Researcher: The target is a bacterial DinB family protein.

Target sequence: MPRPTTAAALSEASQRNFAALLQLVDGLSEEQRTAEFTFPDRDRNVRDVLAHLHHWHLMMLGWYADGSAGRPVHAPAPGYTWRTLPALNAEIRAQYQDVPLDQVRGQLHASHDQLQALIDAQHDPELFEKKHYAWTGSTSLGAYLVGSTSSHYDWAIKKLRKHQRSAF

Starting minibinder: VKLGPDYMNEDLIKKELRKIADELDSDDEEDIFLEAIERMKYTPDKAGDFYQFFFVFNNTELQNR

Here is the predicted structure of the unmutated complex.
Amino acid sequence: MPRPTTAAALSEASQRNFAALLQLVDGLSEEQRTAEFTFPDRDRNVRDVLAHLHHWHLMMLGWYADGSAGRPVHAPAPGYTWRTLPALNAEIRAQYQDVPLDQVRGQLHASHDQLQALIDAQHDPELFEKKHYAWTGSTSLGAYLVGSTSSHYDWAIKKLRKHQRSAF
Amino acid sequence: VKLGPDYMNEDLIKKELRKIADELDSDDEEDIFLEAIERMKYTPDKAGDFYQFFFVFNNTELQNR
């Protein structure tokens, strides 16, 4: 999928890929929804994948809220660096082990709607001018939103299709 | 040559990610990401910027046509 470079393209890619993700999840059999993946992975089942996406939505919303308020942005998370990302992602997975799939699916939809509203409130300069926001480093808010939405949904779709093929 | 979103076109980044995936014999995105930032000698800030593009580049290379 090509990288979106306009507000309209980012918004459309986020909506399209999220719809495709939910269609894939909703098309899984009950056995596929509950079965563990047959391949080695941090995520063991469908719930773990959706929880991962949801929590990264919350992190992105937090970065935006802190950055917009002039507070320090601690990316990816307090106490973690991008080099310790596997430890962060393992902690995220652990937090959702008692949350059933249907509840996580609802949480994911709600956090997607929050991010979609954030995207739709922006214009091209806010999204794609580098350094428009100080906390987006040498890139842009649009890049961060792609990473939390459309391209992350593509990652999830790929993993869940691998599960669908191998589980049944 | 420095590798990263500021210094290389998408084709070169995709080629390097495919090379890393092949050398690791893995499609685990965390492993590919960590290897990429190590080879590129990224600072923490640069690694974070790269992560935001990572799935754009990596998903394209790992999808079968």
């Amino acid at each position: 999928m090509p990288r979106p470079t306009t507000a309209a393209a980012l918004s459309e890619a986020s909506q399209r890929n999220f719809a495709a993700l939910l269609q894939l999840v909703d098309g899984l059999s009950e056995e596929q929804r509950t079965a563990e993946f047959t391949f080695p992975d941090r995520d063991r089942n469908v719930r773990d994948v959706l929880a991962h996406l949801h929590h990264w939505h919350l992190m992105m919303l937090g970065w935006y809220a802190d950055g917009s308020a002039g507070r320090p942005v601690h990316a990816p998370a307090p106490g973690y660096t991008w080099r310790t990302l596997p430890a962060l992602n393992a902690e995220i997975r652990a937090q959702y082990q008692d949350v059933p799939l249907d509840q996580v699916r609802g949480q994911l939809h709600a956090s997607h709607d929050q991010l979609q509203a954030l995207i739709d409130a922006q214009h091209d300069p806010e999204l794609f001018e580098k350094k428009h926001y100080a906390w987006t480093g040498s890139t842009s808010l649009g890049a961060y939103l792609v990473g939390s939405t459309s391209s992350h949904y593509d990652w999830a779709i790929k993993k869940l299709r691998k599960h669908q093929r191998s589980a049944f | 040559v420095k590798l990263g979103p500021d210094y290389m076109n998408e084709d070169l980044i995709k080629k390097e990610l495919r090379k890393i995936a092949d050398e690791l014999d893995s499609d685990d995105e965390e492993d590919i990401f960590l290897e990429a930032i190590e080879r590129m000698k990224y600072t923490p800030d640069k690694a974070g910027d790269f992560y935001q593009f990572f799935f754009v580049f990596n998903n394209t290379e790992l999808q079968n046509r």

The structures are predicted, and the verdicts on binding are computed from them rather than measured.

What does P5E do to the binder?

Modeller: It is expected to bind about as well as the starting design. Position 5 lies in the binder's first helix, and neither proline nor glutamate makes a lasting contact with the target. The starting design remains the parent, the best design so far, on which the next mutation is made.

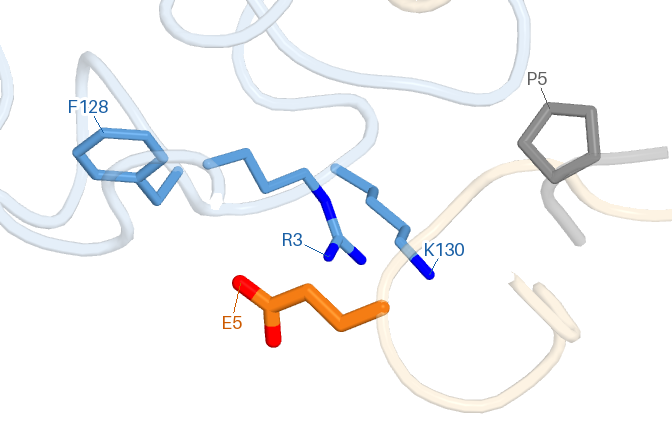
P5E with target residues R3, F128 and K130, showing the old side chain in gray, the new one in orange and the target's residues in blue. The close-ups each come from a single predicted structure, whose polar contacts are dashed; only those that persist from model to model count as bonds in the text.

Researcher: What about I37D, in the second helix?

Modeller: That is expected to be a far weaker binder. I37 rests against the target's R83, whereas the aspartate design has no reliable placement on the target. An acid might seem a natural partner for arginine, but arginine also offers a hydrocarbon stretch to pack against, which isoleucine probably suits better. I37 stays.

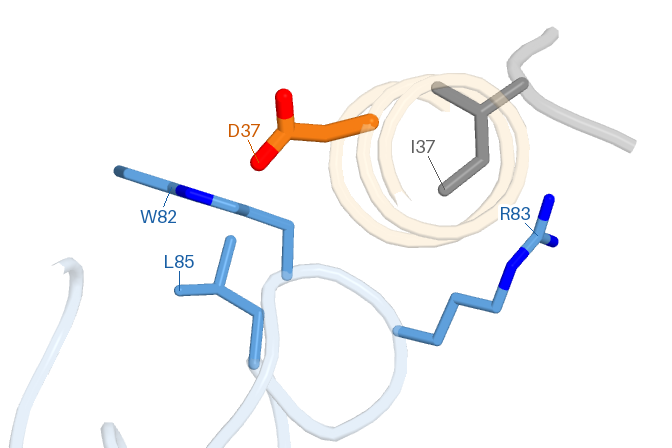
I37D, overlaid on the parent's pose, with target residues W82, R83 and L85.

Researcher: And N59T, in the third helix?

Modeller: The prediction is probably a weaker binder, so the parent is unchanged. N59 hydrogen bonds to the backbone of the target's S151 and lies against its D154. The shorter, branched threonine trades both for packing on target W155, which may not repay the lost bond here.

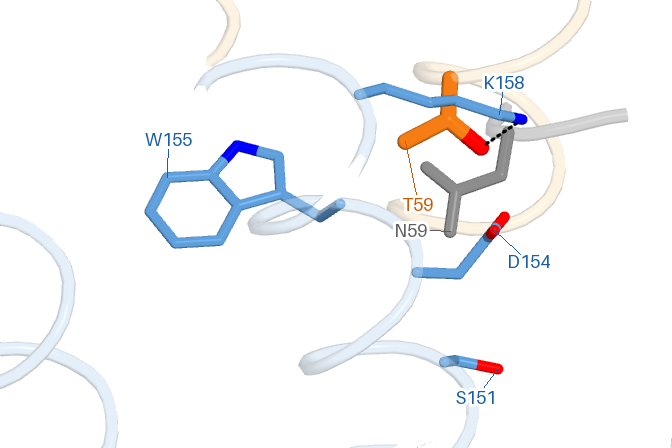
N59T with target residues S151, D154, W155 and K158.

Researcher: How does P5E/P44D/N59T fare?

Modeller: A far stronger binder is expected, and this design becomes the parent. E5 still has no lasting contact, and T59 again lies against the target's W155. In the binder's third helix, P44 only grazes target W82, but D44 packs against target T81 and W82 and hydrogen bonds to the W82 backbone, which a proline side chain cannot do. The binder's A47 also settles against W82. Since the other two mutations do not help singly, P44D is the likeliest cause, though this design does not isolate it.

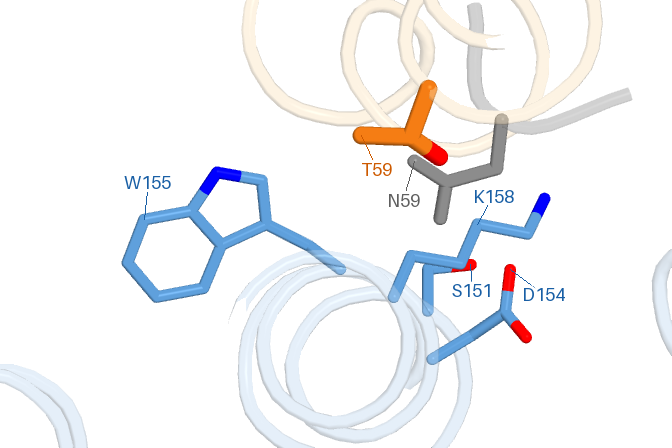
N59T, from P5E/P44D/N59T, with target residues S151, D154, W155 and K158.

Researcher: What happens with E30S/F33I/L34K, all in the second helix?

Modeller: Predicted binding is much weaker, and none of the three is kept. In the parent, E30 forms a salt bridge with target R42, hydrogen bonds to target N89 and touches target P86. F33 lies against the target's W82 and L85, and L34 against its R83 and P86. The mutant has no dependable bound position. It loses an acid and an aromatic ring and adds a positive charge near an arginine, and any of these could be responsible.

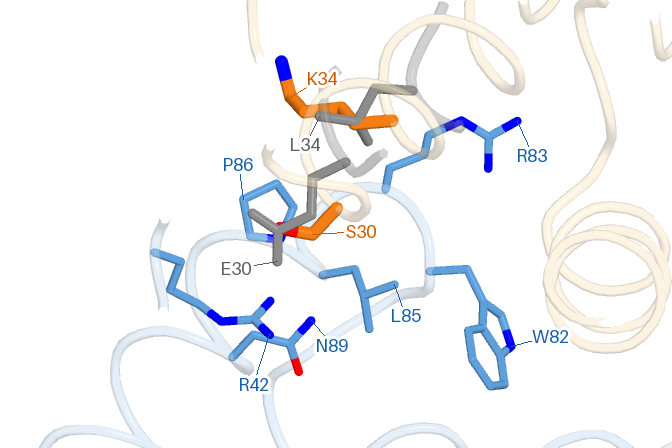
E30S and L34K with target residues R42, W82, R83, L85, P86 and N89.

Researcher: What does D44N do?

Modeller: It is expected to make a far weaker binder, so D44 stays. The parent's packing on target T81 and W82 and its bond to the W82 backbone give way to an uncertain placement. Asparagine is nearly the size of aspartate but neutral, which suggests that the carboxylate matters, perhaps as a better hydrogen bond acceptor.

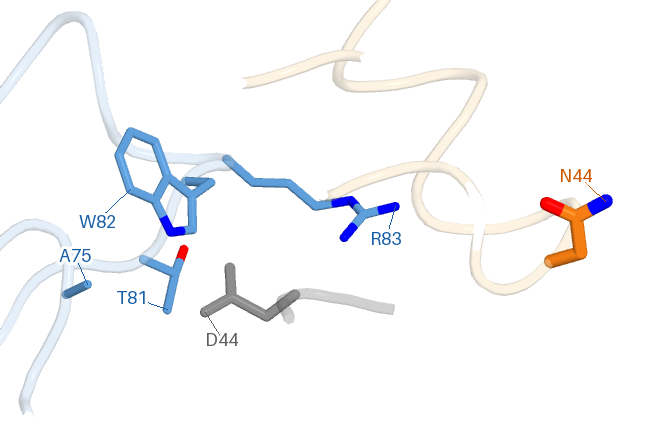
D44N, overlaid on the parent's pose, with target residues A75, T81, W82 and R83.

Researcher: And F33M?

Modeller: Expect a much weaker binder. F33 packs against the target's W82 and L85, and with methionine no convincing complex emerges. Both side chains are hydrophobic, so the patch seems to need the flat, rigid ring in particular. The parent keeps F33.

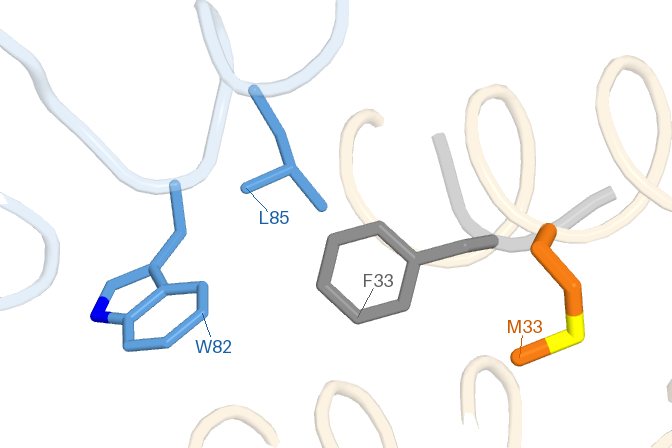
F33M, overlaid on the parent's pose, with target residues W82 and L85.

Researcher: How about D44F?

Modeller: This design is expected to bind far more weakly and is set aside. Its position on the target is unresolved. Phenylalanine might in principle stack on target W82, but its side chain cannot replace aspartate's hydrogen bond to that backbone, and it may be too bulky beside target T81.

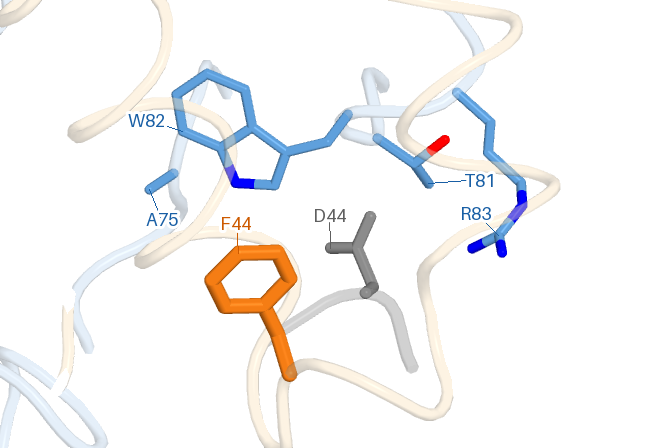
D44F, overlaid on the parent's pose, with target residues A75, T81, W82 and R83.

Researcher: What comes of F53W, in the third helix?

Modeller: It is expected to be a stronger binder and becomes the parent. F53 touches the target's R3, T139 and A143, while W53 keeps only R3. Elsewhere, binder D49 gains packing against target S138, and binder A47 loses its packing against target W82. The larger indole may be a better partner for arginine's positive, planar end group, although the contacts alone do not establish that.

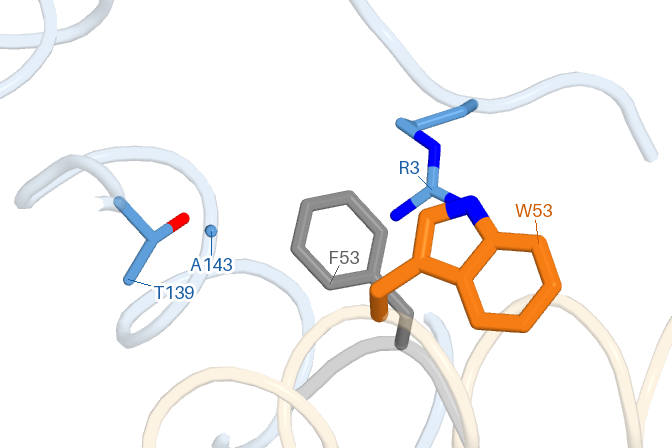
F53W with target residues R3, T139 and A143.

Researcher: With W53 in place, what does F33M do?

Modeller: Again a far weaker binder is predicted, and F33 is retained. Without the ring against target W82 and L85, the binder has no trustworthy placement. The apparent need for phenylalanine holds in both parents.

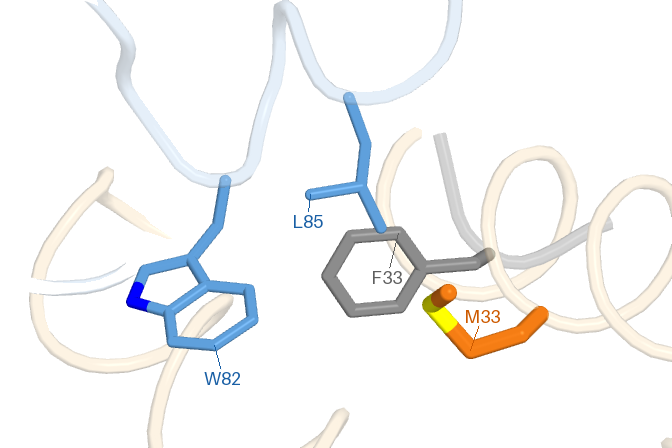
F33M with target residues W82 and L85.

Researcher: And D44N on this parent?

Modeller: Expected binding drops just as it does on the previous parent, by a wide margin. D44 holds the target's T81 and W82, while the asparagine design cannot be placed with any certainty. W53 apparently does not make up for the missing carboxylate, so D44 remains.

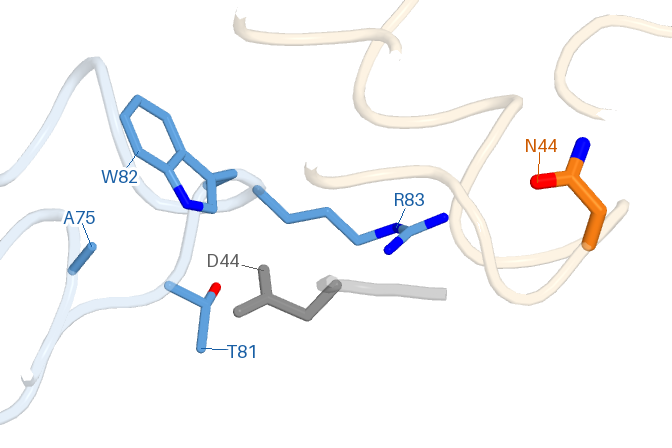
D44N, overlaid on the W53 parent's pose, with target residues A75, T81, W82 and R83.

Researcher: What about L34W?

Modeller: That is expected to be a much weaker binder, and the parent stands. L34 fits against the target's R83 and P86, but tryptophan leaves the complex poorly defined. A plausible reading is that this spot has room for a medium aliphatic side chain and not for an indole.

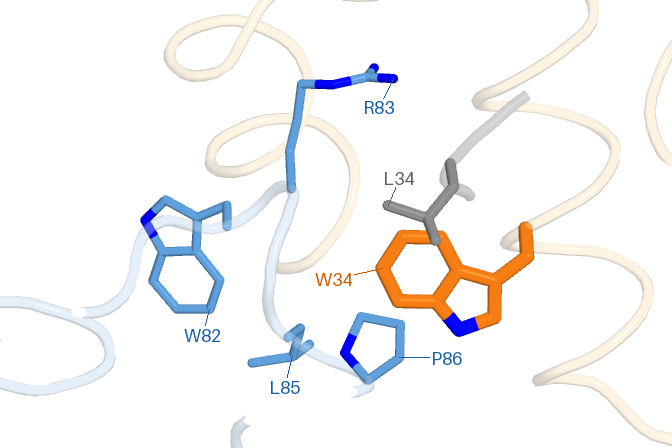
L34W with target residues W82, R83, L85 and P86.

Researcher: How does F55Y, in the third helix, compare?

Modeller: A weaker binder is expected, so F55 stays. Both rings pack against the target's S151, H152 and W155, and tyrosine adds a hydrogen bond to H152. The contacts therefore do not explain the loss. Possibly the hydroxyl costs more to strip of water than its new bond returns.

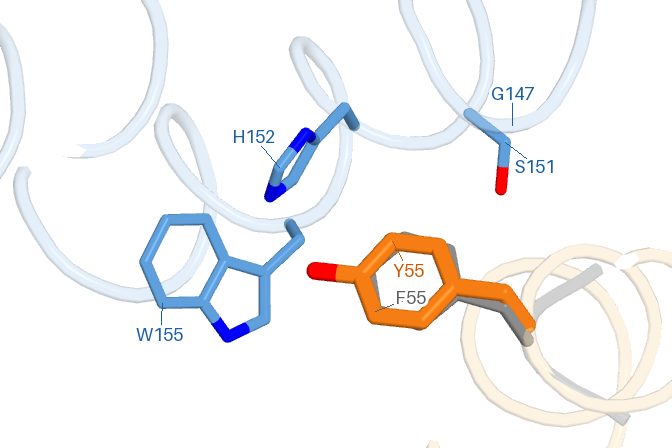
F55Y with target residues G147, S151, H152 and W155.

Researcher: What does D44P, which restores the starting residue, do?

Modeller: It gives a far weaker binder in the predictions and is not kept. Proline only brushes target W82, losing the backbone hydrogen bond and the packing on target T81 and W82. This design isolates position 44, supporting the inference that P44D drives the gain of P5E/P44D/N59T.

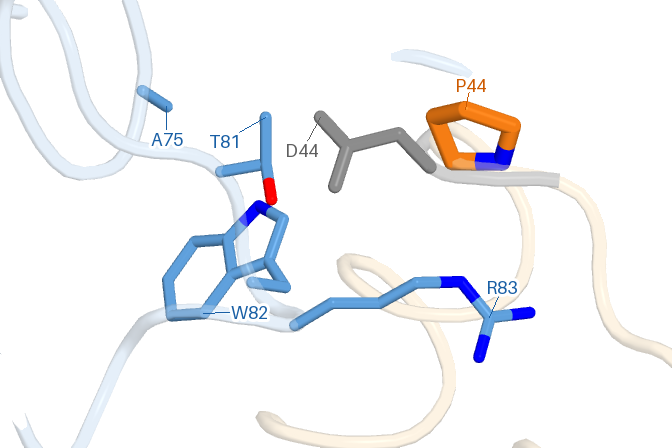
D44P with target residues A75, T81, W82 and R83.

Researcher: And N58F, in the third helix?

Modeller: This one is expected to bind more strongly, and it becomes the parent. N58 has no lasting target contact, and F58 only skims the target's W155. However, the binder's Q63 now hydrogen bonds to the W155 backbone and packs against target W155 and K158. The benefit may thus be indirect, with the ring helping to seat the binder's C-terminal end.

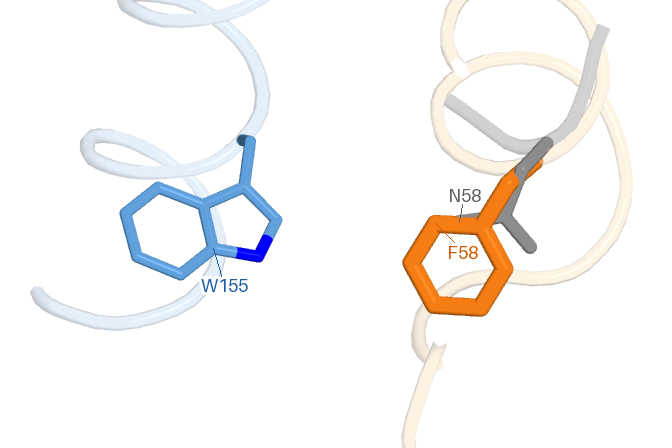
N58F with target residue W155.

Researcher: What is the effect of E29F, in the second helix?

Modeller: A much weaker binder is expected, so E29 is kept. The glutamate hydrogen bonds to target W155 and packs against it. Phenylalanine lies against target W82 instead, and the binder shifts. Its D44 loses packing on target T81 and W82, and its D49 loses packing on target G137. The new aromatic contact seems to come at the expense of the wider fit.

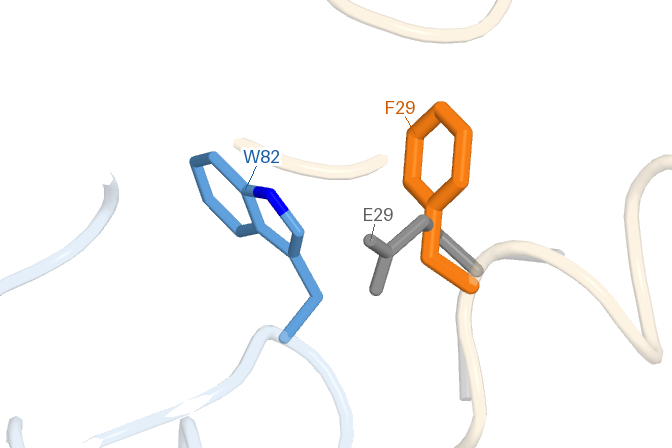
E29F, with the parent overlaid on the new pose, beside target residue W82.

Researcher: How about E29W/D49N/F57R?

Modeller: It is expected to be far weaker than the parent, which stays. No reliable complex is predicted. Besides E29's bond to target W155, the mutations affect D49 in the third helix, which packs against the target's G137 and T139 and hydrogen bonds to its Y144 and to both the backbone and side chain of its S138. Binder F57 only grazes target R3, though an arginine there could repel it. The blame cannot be divided among the three.

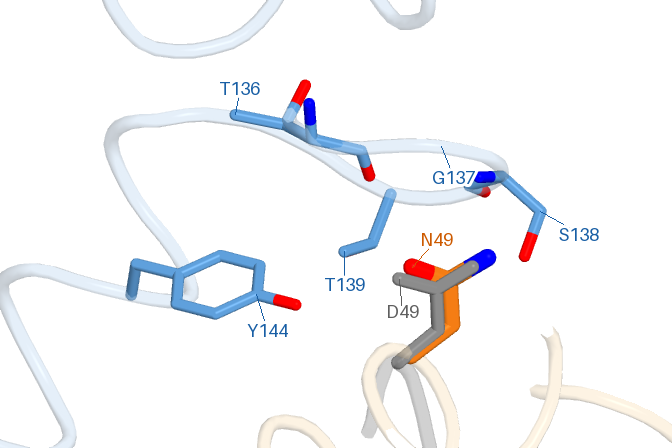
D49N, from E29W/D49N/F57R, overlaid on the parent's pose with target residues T136, G137, S138, T139 and Y144.

Researcher: And E30I/A47L/D49H?

Modeller: Predicted binding is much weaker here too, and the design is dropped. Its placement is uncertain. Isoleucine cannot reproduce E30's salt bridge to target R42 or its hydrogen bond to target N89. Leucine adds bulk where A47 just reaches target W82, and histidine may not fit D49's bonds to target S138 and Y144. Each is a plausible cause, but none is isolated.

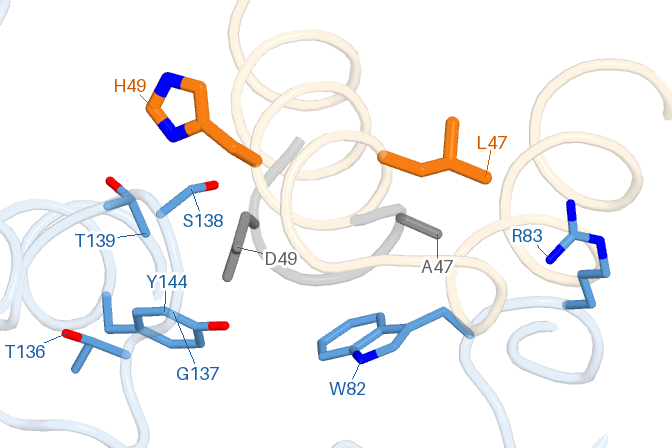
D49H and A47L, overlaid on the parent's pose, with target residues W82, R83, T136, G137, S138, T139 and Y144.

Researcher: What does L3F, in the first helix, do?

Modeller: Expected binding is essentially unchanged, and the parent keeps L3. Leucine lightly touches the target's K130 and S138, and phenylalanine only brushes S138. The position appears too peripheral for this swap to matter.

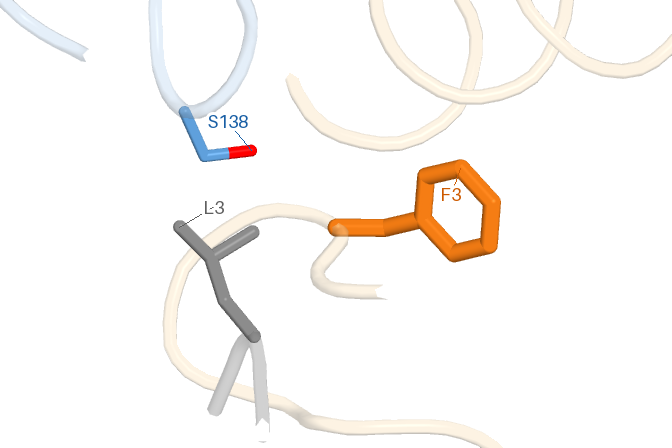
L3F, with the parent overlaid on the new pose, beside target residue S138.

Researcher: Which design is best overall?

Modeller: The one carrying P5E/P44D/F53W/N58F/N59T, which is expected to be a far stronger binder than the start and has a confidently predicted interface.

Its sequence is: VKLGEDYMNEDLIKKELRKIADELDSDDEEDIFLEAIERMKYTDDKAGDFYQWFFVFFTTELQNR

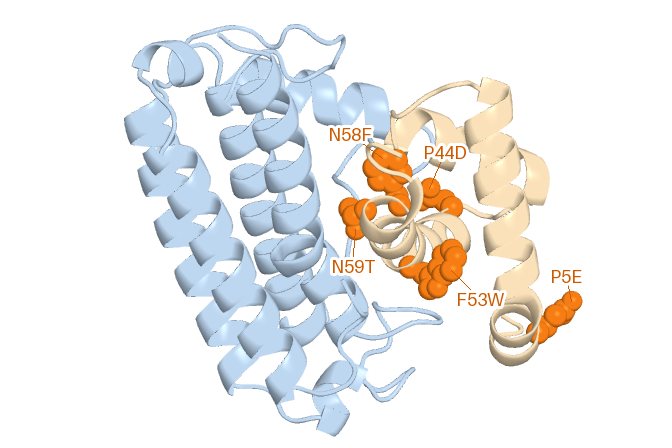
The whole final complex, with the target in pale blue, the binder in pale orange and the side chains that differ from the start as orange spheres.

Researcher: What does this target want from a binder?

Modeller: The predictions favor a close fit around the target's T81 to P86 stretch. On the binder, that means aspartate at 44 to bond to the target backbone, phenylalanine at 33, and medium aliphatic side chains at 34 and 37. Binder Y51 also packs there, against target W56, W82 and L85, though no design varies it.

Around the target's W155, they favor binder E29 for its hydrogen bond, F55 for packing, and F58, which seems to help binder Q63 engage. Tryptophan is preferred to phenylalanine at binder position 53, facing target R3. The binder's acids E30 and D49 make polar contacts with target R42 and the target's S138 loop respectively, and look worth keeping, although they are changed only in combination.

The predictions argue against a charge at binder position 37 and bulky rings at 29, 34 or 44. They also disfavor proline at 44 and even the mild-looking swaps D44N, F33M and F55Y, while the mutations at 3 and 5 in the first helix make little difference.